Interviewer: The target is a Clostridium protein containing a DUF4367 domain.

Its sequence, possibly just one domain, is: MNVSKSNEKSESNDNLDNSFGLEHSGFFIQECKIIEEVEDIINLKIDTVKVLPRGFNISNISVISNEIIQIEYSNGEDNITFRAGKDIDNISGDYNIYKIKNDVKVNGIDVDLEGNNEKVFNLAGWKKESISYSISATNGIDEDEMLNMIKSIV

The starting minibinder, 87 residues long, is: MRSVEEVLKEAKELAENLDEEYKEFILEILEKPAKKGDVIALLAILELLEIAEKHGPEVFREALNKIKESKNLDYVEMDRIFQKAAR

Folding the sequences together gives this model.
Amino acid sequence: MNVSKSNEKSESNDNLDNSFGLEHSGFFIQECKIIEEVEDIINLKIDTVKVLPRGFNISNISVISNEIIQIEYSNGEDNITFRAGKDIDNISGDYNIYKIKNDVKVNGIDVDLEGNNEKVFNLAGWKKESISYSISATNGIDEDEMLNMIKSIV
Amino acid sequence: MRSVEEVLKEAKELAENLDEEYKEFILEILEKPAKKGDVIALLAILELLEIAEKHGPEVFREALNKIKESKNLDYVEMDRIFQKAAR
């Protein structure tokens, strides 16, 4: 078991089962080959992105700490990251401060958009049926492209 | 699962091994996840610090600079930058 007791820091005096993902106290990323593997690990069926900006394809599928599904897309130059997890605040893990915040409604779902330039957004977030979702991109995504991606999920 | 207080304490102790400007940066990025109780984000930052301690903090100077300059505080992306530097 790798879940440590709250003692002095260094050596893990962990005496819990380390095969139980829910009780793992560490940060780790588990890469998967297909989406079904991540859904099996977290025991959750999620809606995933079905429409991508031109040239983007899946580049990585993973699970973060047995709780968060992560799918990365790349066109060779830029990266787009999709995350989903059950009832997780700030699912994106993005704590940057963005200058522009817009709230929009997509297919009846309230979506928060954030970015530093008009009509170009680095982060989108929403929640549906206790599942938190985010789409993020370091270099930003045009508003229309972001909305198309979100519409394909919701 | 470990408490916010436990993880934060460990992260601060390891940050002492960094040059002052990087220590200040680490303390800054811990603040918001800690206030929000985001243990996964805190653990991700702790992992960075453990990697730096294991390999020598100076080995990661370029990685830390990249993270500071990128204005991207996504802790998963930061972890990947560190993992590449550790190879």

Where does it sit?

Designer: It lies across target strands bearing Ile29, Ile64, Glu72 and Arg83, and loops bearing Phe27 and Tyr95. All structures and outcomes here are computed, with none confirmed by experiment. Each variant is compared with the template, the best design so far.

Interviewer: Binder Arg80, in helix 5, forms a salt bridge with target Glu72. Is predicted binding better with Arg80Thr?

Designer: No, far worse. No reliable pose emerges. Threonine is short and neutral, so it presumably cannot replace that charge pairing.

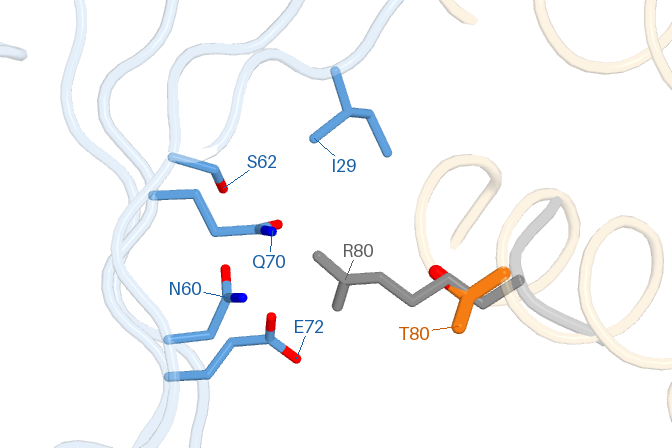
Arg80Thr laid onto the template's pose, with the old side chain gray, the new orange, and target Ile29, Asn60, Ser62, Gln70 and Glu72 blue. These views use one predicted model apiece and draw its polar contacts as dashes; the text goes by what most predictions agree on, which may be fewer bonds.

Interviewer: In the same helix, Tyr75 rests against target Phe27 and Gly93. Is weaker binding expected from Tyr75Asn?

Designer: Yes, much weaker binding is predicted, and the binder's placement becomes uncertain. Small, polar asparagine probably cannot cover the surface the ring does.

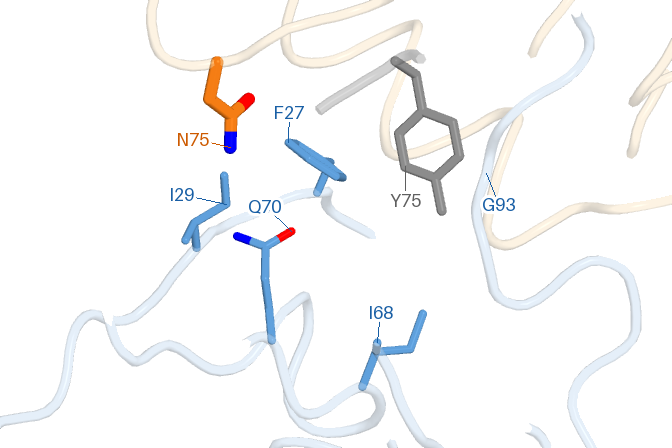
Tyr75Asn laid onto the template's pose, near target Phe27, Ile29 and Gly93.

Interviewer: Asp74, in a binder loop, makes a salt bridge with target Arg83. Does Asp74Lys sacrifice predicted strength?

Designer: Yes, modelled strength falls. Lysine lies against target Asp94 instead. Giving up the negative partner for Arg83 is the likely cost.

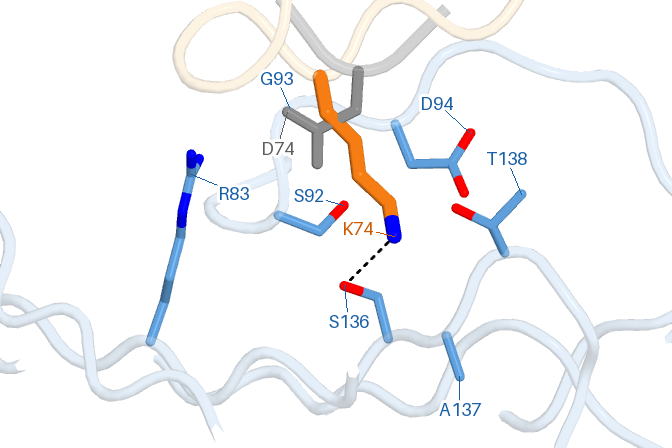
Asp74Lys with target Arg83 and Asp94.

Interviewer: Its loop neighbour Leu73 leans on target Tyr95. Would Leu73Gln tighten or loosen the modelled grip?

Designer: Loosen it greatly, with no dependable pose predicted. The target's ring seems to favor a hydrophobic neighbour over a polar amide.

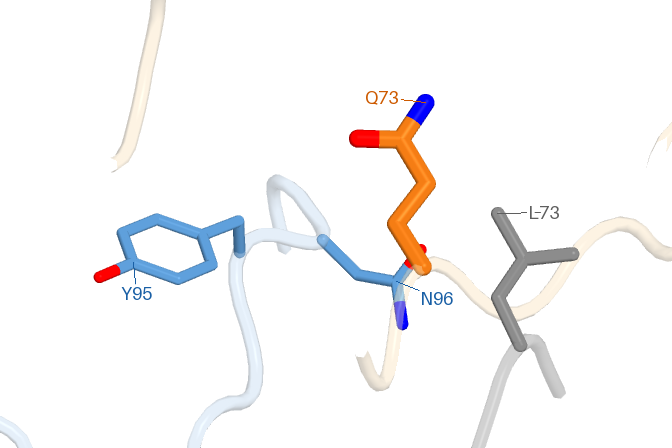
Leu73Gln with target Tyr95 and Asn96.

Interviewer: Ala44, in binder helix 3, touches target Phe27. With Ala44Leu, would the binder be expected to hold more firmly?

Designer: No, less firmly. Leucine finds no stable contact, the pose moves, and binder Ile40 leaves target Phe27 and Glu67. There is probably too little room for the extra bulk.

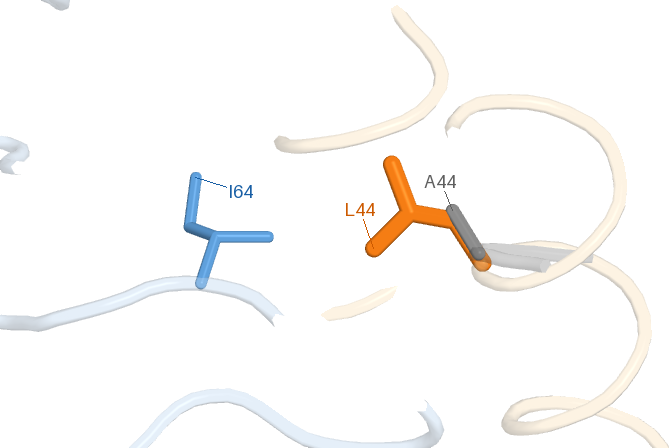
Ala44Leu near target Ile64, with the old binder laid onto the new pose.

Interviewer: Back to binder Asp74, the partner of target Arg83. Would Asp74Phe be a step backward?

Designer: Yes, predicted binding worsens sharply, and the binder cannot be placed with confidence. Like lysine, phenylalanine removes the negative charge, and its bulky ring may suit this polar spot even less.

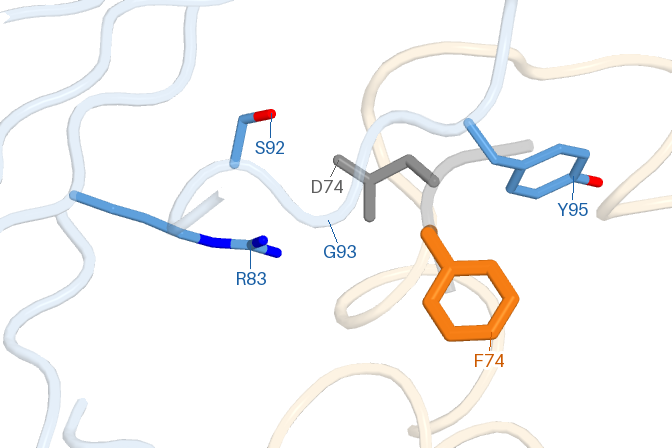
Asp74Phe with target Arg83, Ser92, Gly93 and Tyr95.

Interviewer: Binder loop residue Asn72 hydrogen-bonds to target Thr138. Does Asn72Arg improve computed binding?

Designer: No, it comes out worse. Arginine gains a salt bridge to target Asp94 and hydrogen bonds to Tyr98, Thr138 and the Ala137 backbone. But the binder shifts, and its Pro33 and Asp38 lose target Tyr95, which may outweigh those gains.

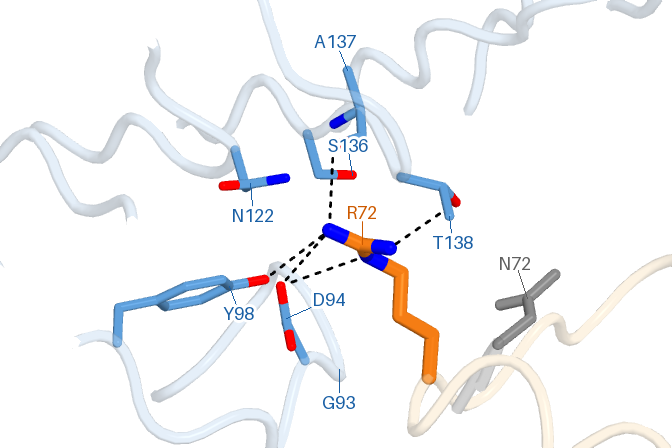
Asn72Arg near target Asp94, Tyr98 and Thr138, with the old binder laid onto the new pose.

Interviewer: Is weaker binding expected if Asn72Lys replaces that same partner of target Thr138?

Designer: Yes, weaker binding is predicted. Lysine reaches target Asp94 and Ser136, while the pose changes and binder Ile40 loses target Phe27. Both long, positive replacements appear to draw the binder out of position.

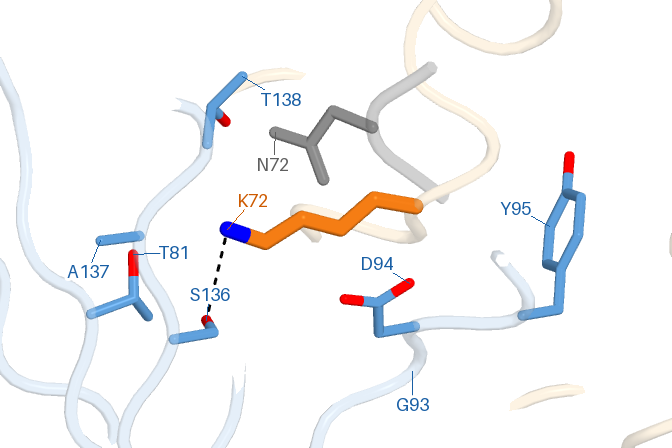
Asn72Lys near target Asp94 and Ser136, with the old binder laid onto the new pose.

Interviewer: Asp79, in binder helix 5, sits against target Phe27. Does Asp79Tyr sacrifice predicted strength?

Designer: No, predicted strength improves, and this variant becomes the template. Tyrosine contacts both Phe27 and Ile29 on the target. A ring probably suits that hydrophobic patch better than a charge, even though binder Lys71 loses its backbone hydrogen bond to target Asn96.

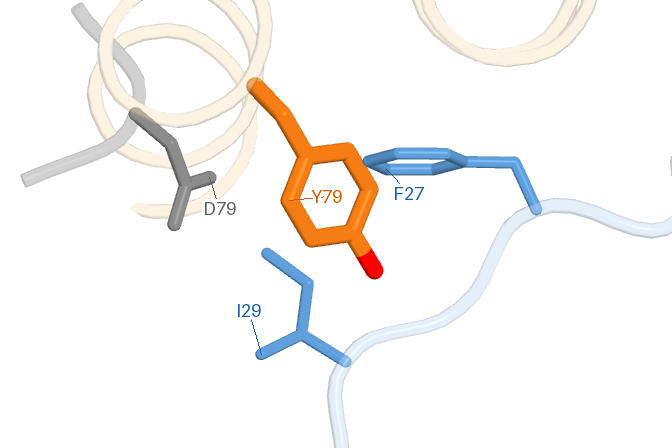
Asp79Tyr with target Phe27 and Ile29.

Interviewer: Leu43, in binder helix 3, now lies along target Ser25, Gly26 and Phe27. Would Leu43Val tighten or loosen the computed grip?

Designer: Loosen it. Valine touches the same residues, but the pose shifts and binder Tyr75 loses target Ile64. Perhaps the shorter side chain makes the helix settle differently.

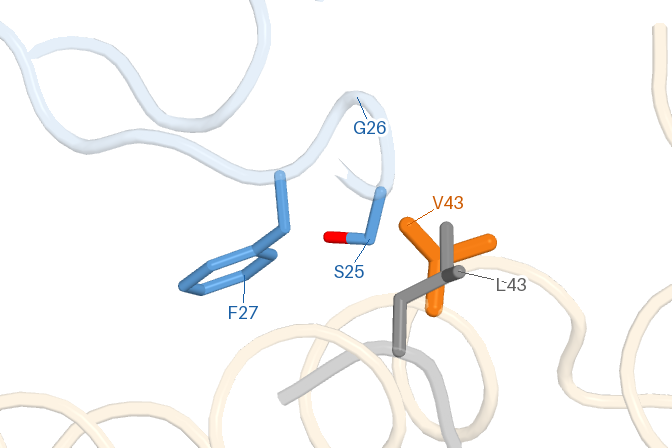
Leu43Val with target Ser25, Gly26 and Phe27.

Interviewer: Binder loop residue Asp38 touches and hydrogen-bonds to target Tyr95. Would Asp38Glu give a firmer predicted hold?

Designer: No, a less firm one. Glutamate keeps the hydrogen bond and reaches target Asp89 and Asn90, but binder Lys36, Tyr75 and Val76 lose contacts. The added length may unsettle the surrounding fit.

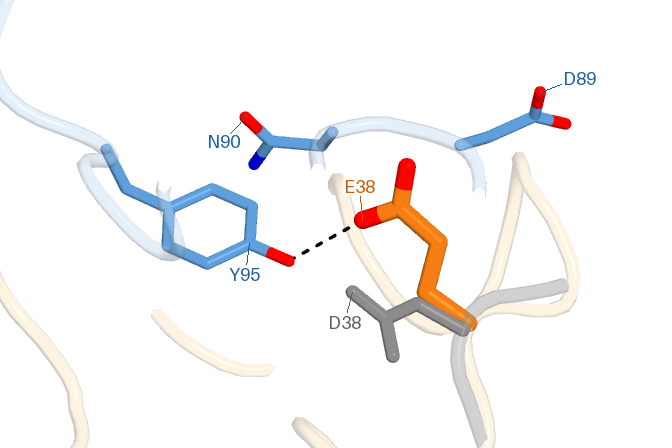
Asp38Glu near target Asp89, Asn90 and Tyr95, with the old binder laid onto the new pose.

Interviewer: Binder Ala44 still meets target Phe27. Would Ala44Val be a step backward?

Designer: Yes, modelled binding worsens greatly. Valine keeps that contact, but binder Ile40 loses target Glu67 and Ile68. Crowding is again plausible, though the contacts don't explain why the loss is so large.

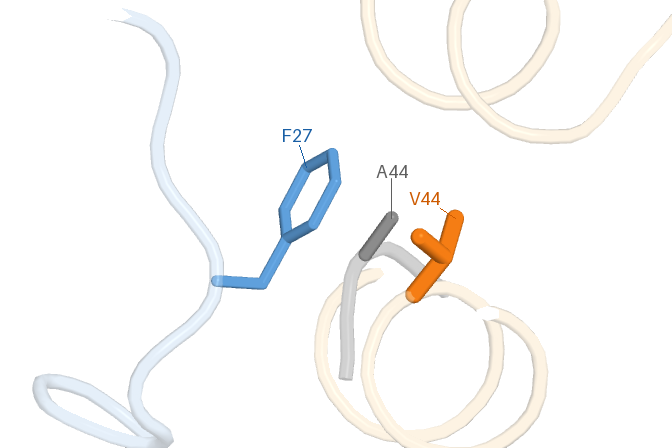
Ala44Val with target Phe27.

Interviewer: Ile40 itself, in binder helix 3, nestles against target Phe27, Glu67 and Ile68. Is binding predicted to be better with Ile40Lys?

Designer: No, worse. Lysine forms a salt bridge with Glu67, but the packing disappears and the binder moves. The charge pair apparently cannot repay the lost hydrophobic contact.

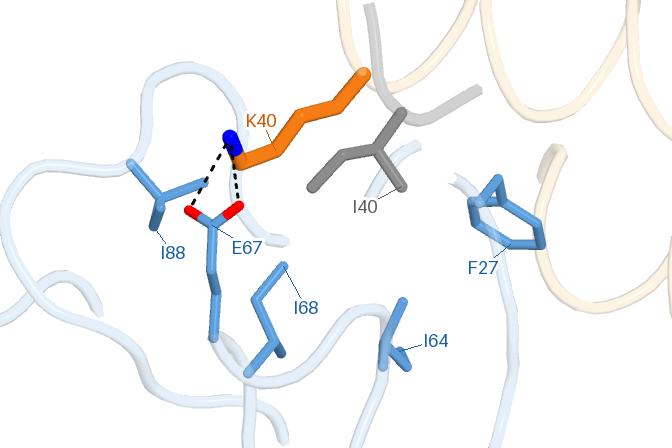
Ile40Lys with target Phe27, Glu67 and Ile68.

Interviewer: Further along that helix, Glu50 only grazes target Ser25. Is weaker binding expected from Glu50Phe?

Designer: No, better binding is predicted, and this replacement joins Asp79Tyr in the template. Phenylalanine lies against target Glu23, His24 and Ser25. Binder Glu47 also gains a hydrogen bond to target His24, and binder Arg80 a salt bridge to target Glu31. Despite some packing lost elsewhere, the ring likely helps by extending the interface along this loop.

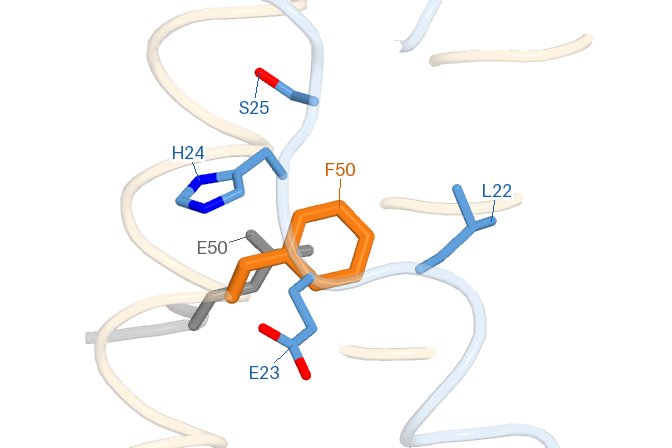
Glu50Phe with target Leu22, Glu23, His24 and Ser25.

Interviewer: In this template, binder Asp74 still pairs with target Arg83. Does Asp74Lys sacrifice computed strength here?

Designer: Yes, it is again predicted to fall. Lysine touches target Asp94 and hydrogen-bonds to Thr138, but the Arg83 pairing goes, as does binder Arg80's bridge to target Glu31. The negative charge seems to matter in both settings.

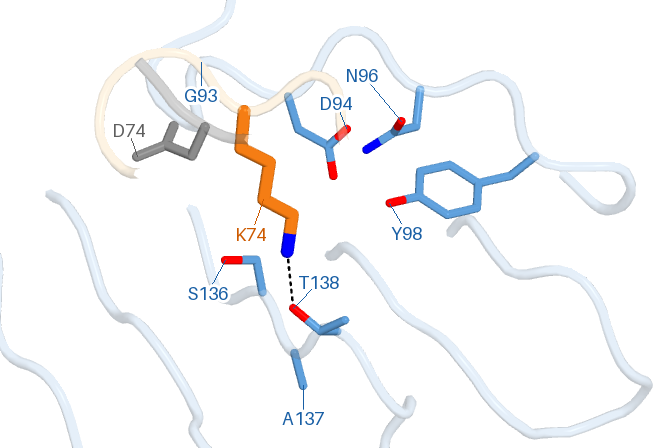
Asp74Lys with target Asp94, Asn96 and Thr138.

Interviewer: Ile51, in binder helix 3, has no lasting contact with the target. Would Ile51Leu tighten or loosen the predicted grip?

Designer: Loosen it. Leucine makes no consistent contact either. Binder Asn72 loses target Asn96 while binder Tyr75 gains target Gly93, but these changes offer no clear explanation.

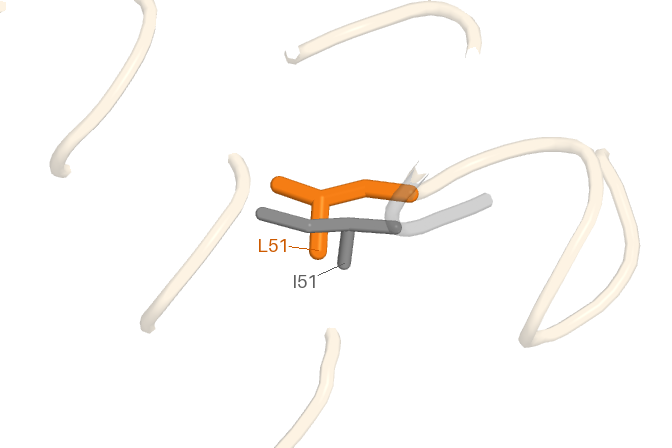
Ile51Leu, with no target residue close enough to be drawn.

Interviewer: Which design is best overall?

Designer: Asp79Tyr+Glu50Phe, which is predicted to bind far better than the start and has a confidently modelled interface.

Its sequence is: MRSVEEVLKEAKELAENLDEEYKEFILEILEKPAKKGDVIALLAILELLFIAEKHGPEVFREALNKIKESKNLDYVEMYRIFQKAAR

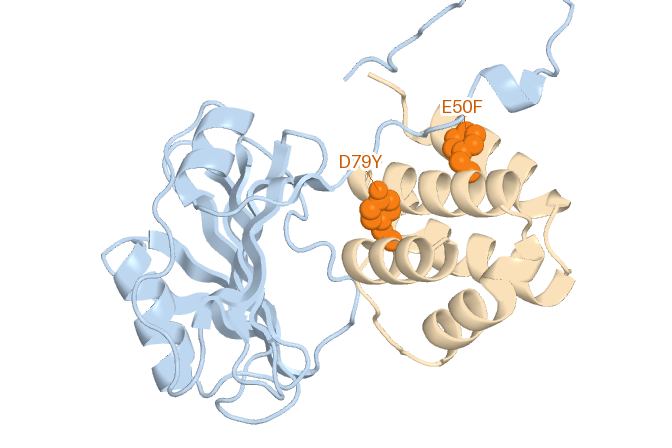
The whole final complex, with the target pale blue, the binder pale orange and the Asp79Tyr+Glu50Phe side chains as orange spheres.

Interviewer: So what does this target want from a binder?

Designer: The predictions favor aromatic rings at binder positions 75 and 79, around target Phe27 and Ile29, and at binder position 50, along the target's His24 loop. They favor hydrophobic Ile40, Leu43 and Leu73 on the binder, with a small alanine at 44. Charges are favored where they have fitting partners: binder Asp74 with target Arg83, and binder Arg80 with target Glu31 and Glu72. The binder's short, polar Asp38 and Asn72 suit target Tyr95 and Asn96.

On the binder, the predictions argue against breaking those salt bridges, making the hydrophobic contacts polar, enlarging position 44, shortening 43 or lengthening 38 and 72. Even a conservative replacement without direct contact, as at 51, can cost predicted binding, and a new salt bridge may not be worth the packing it displaces.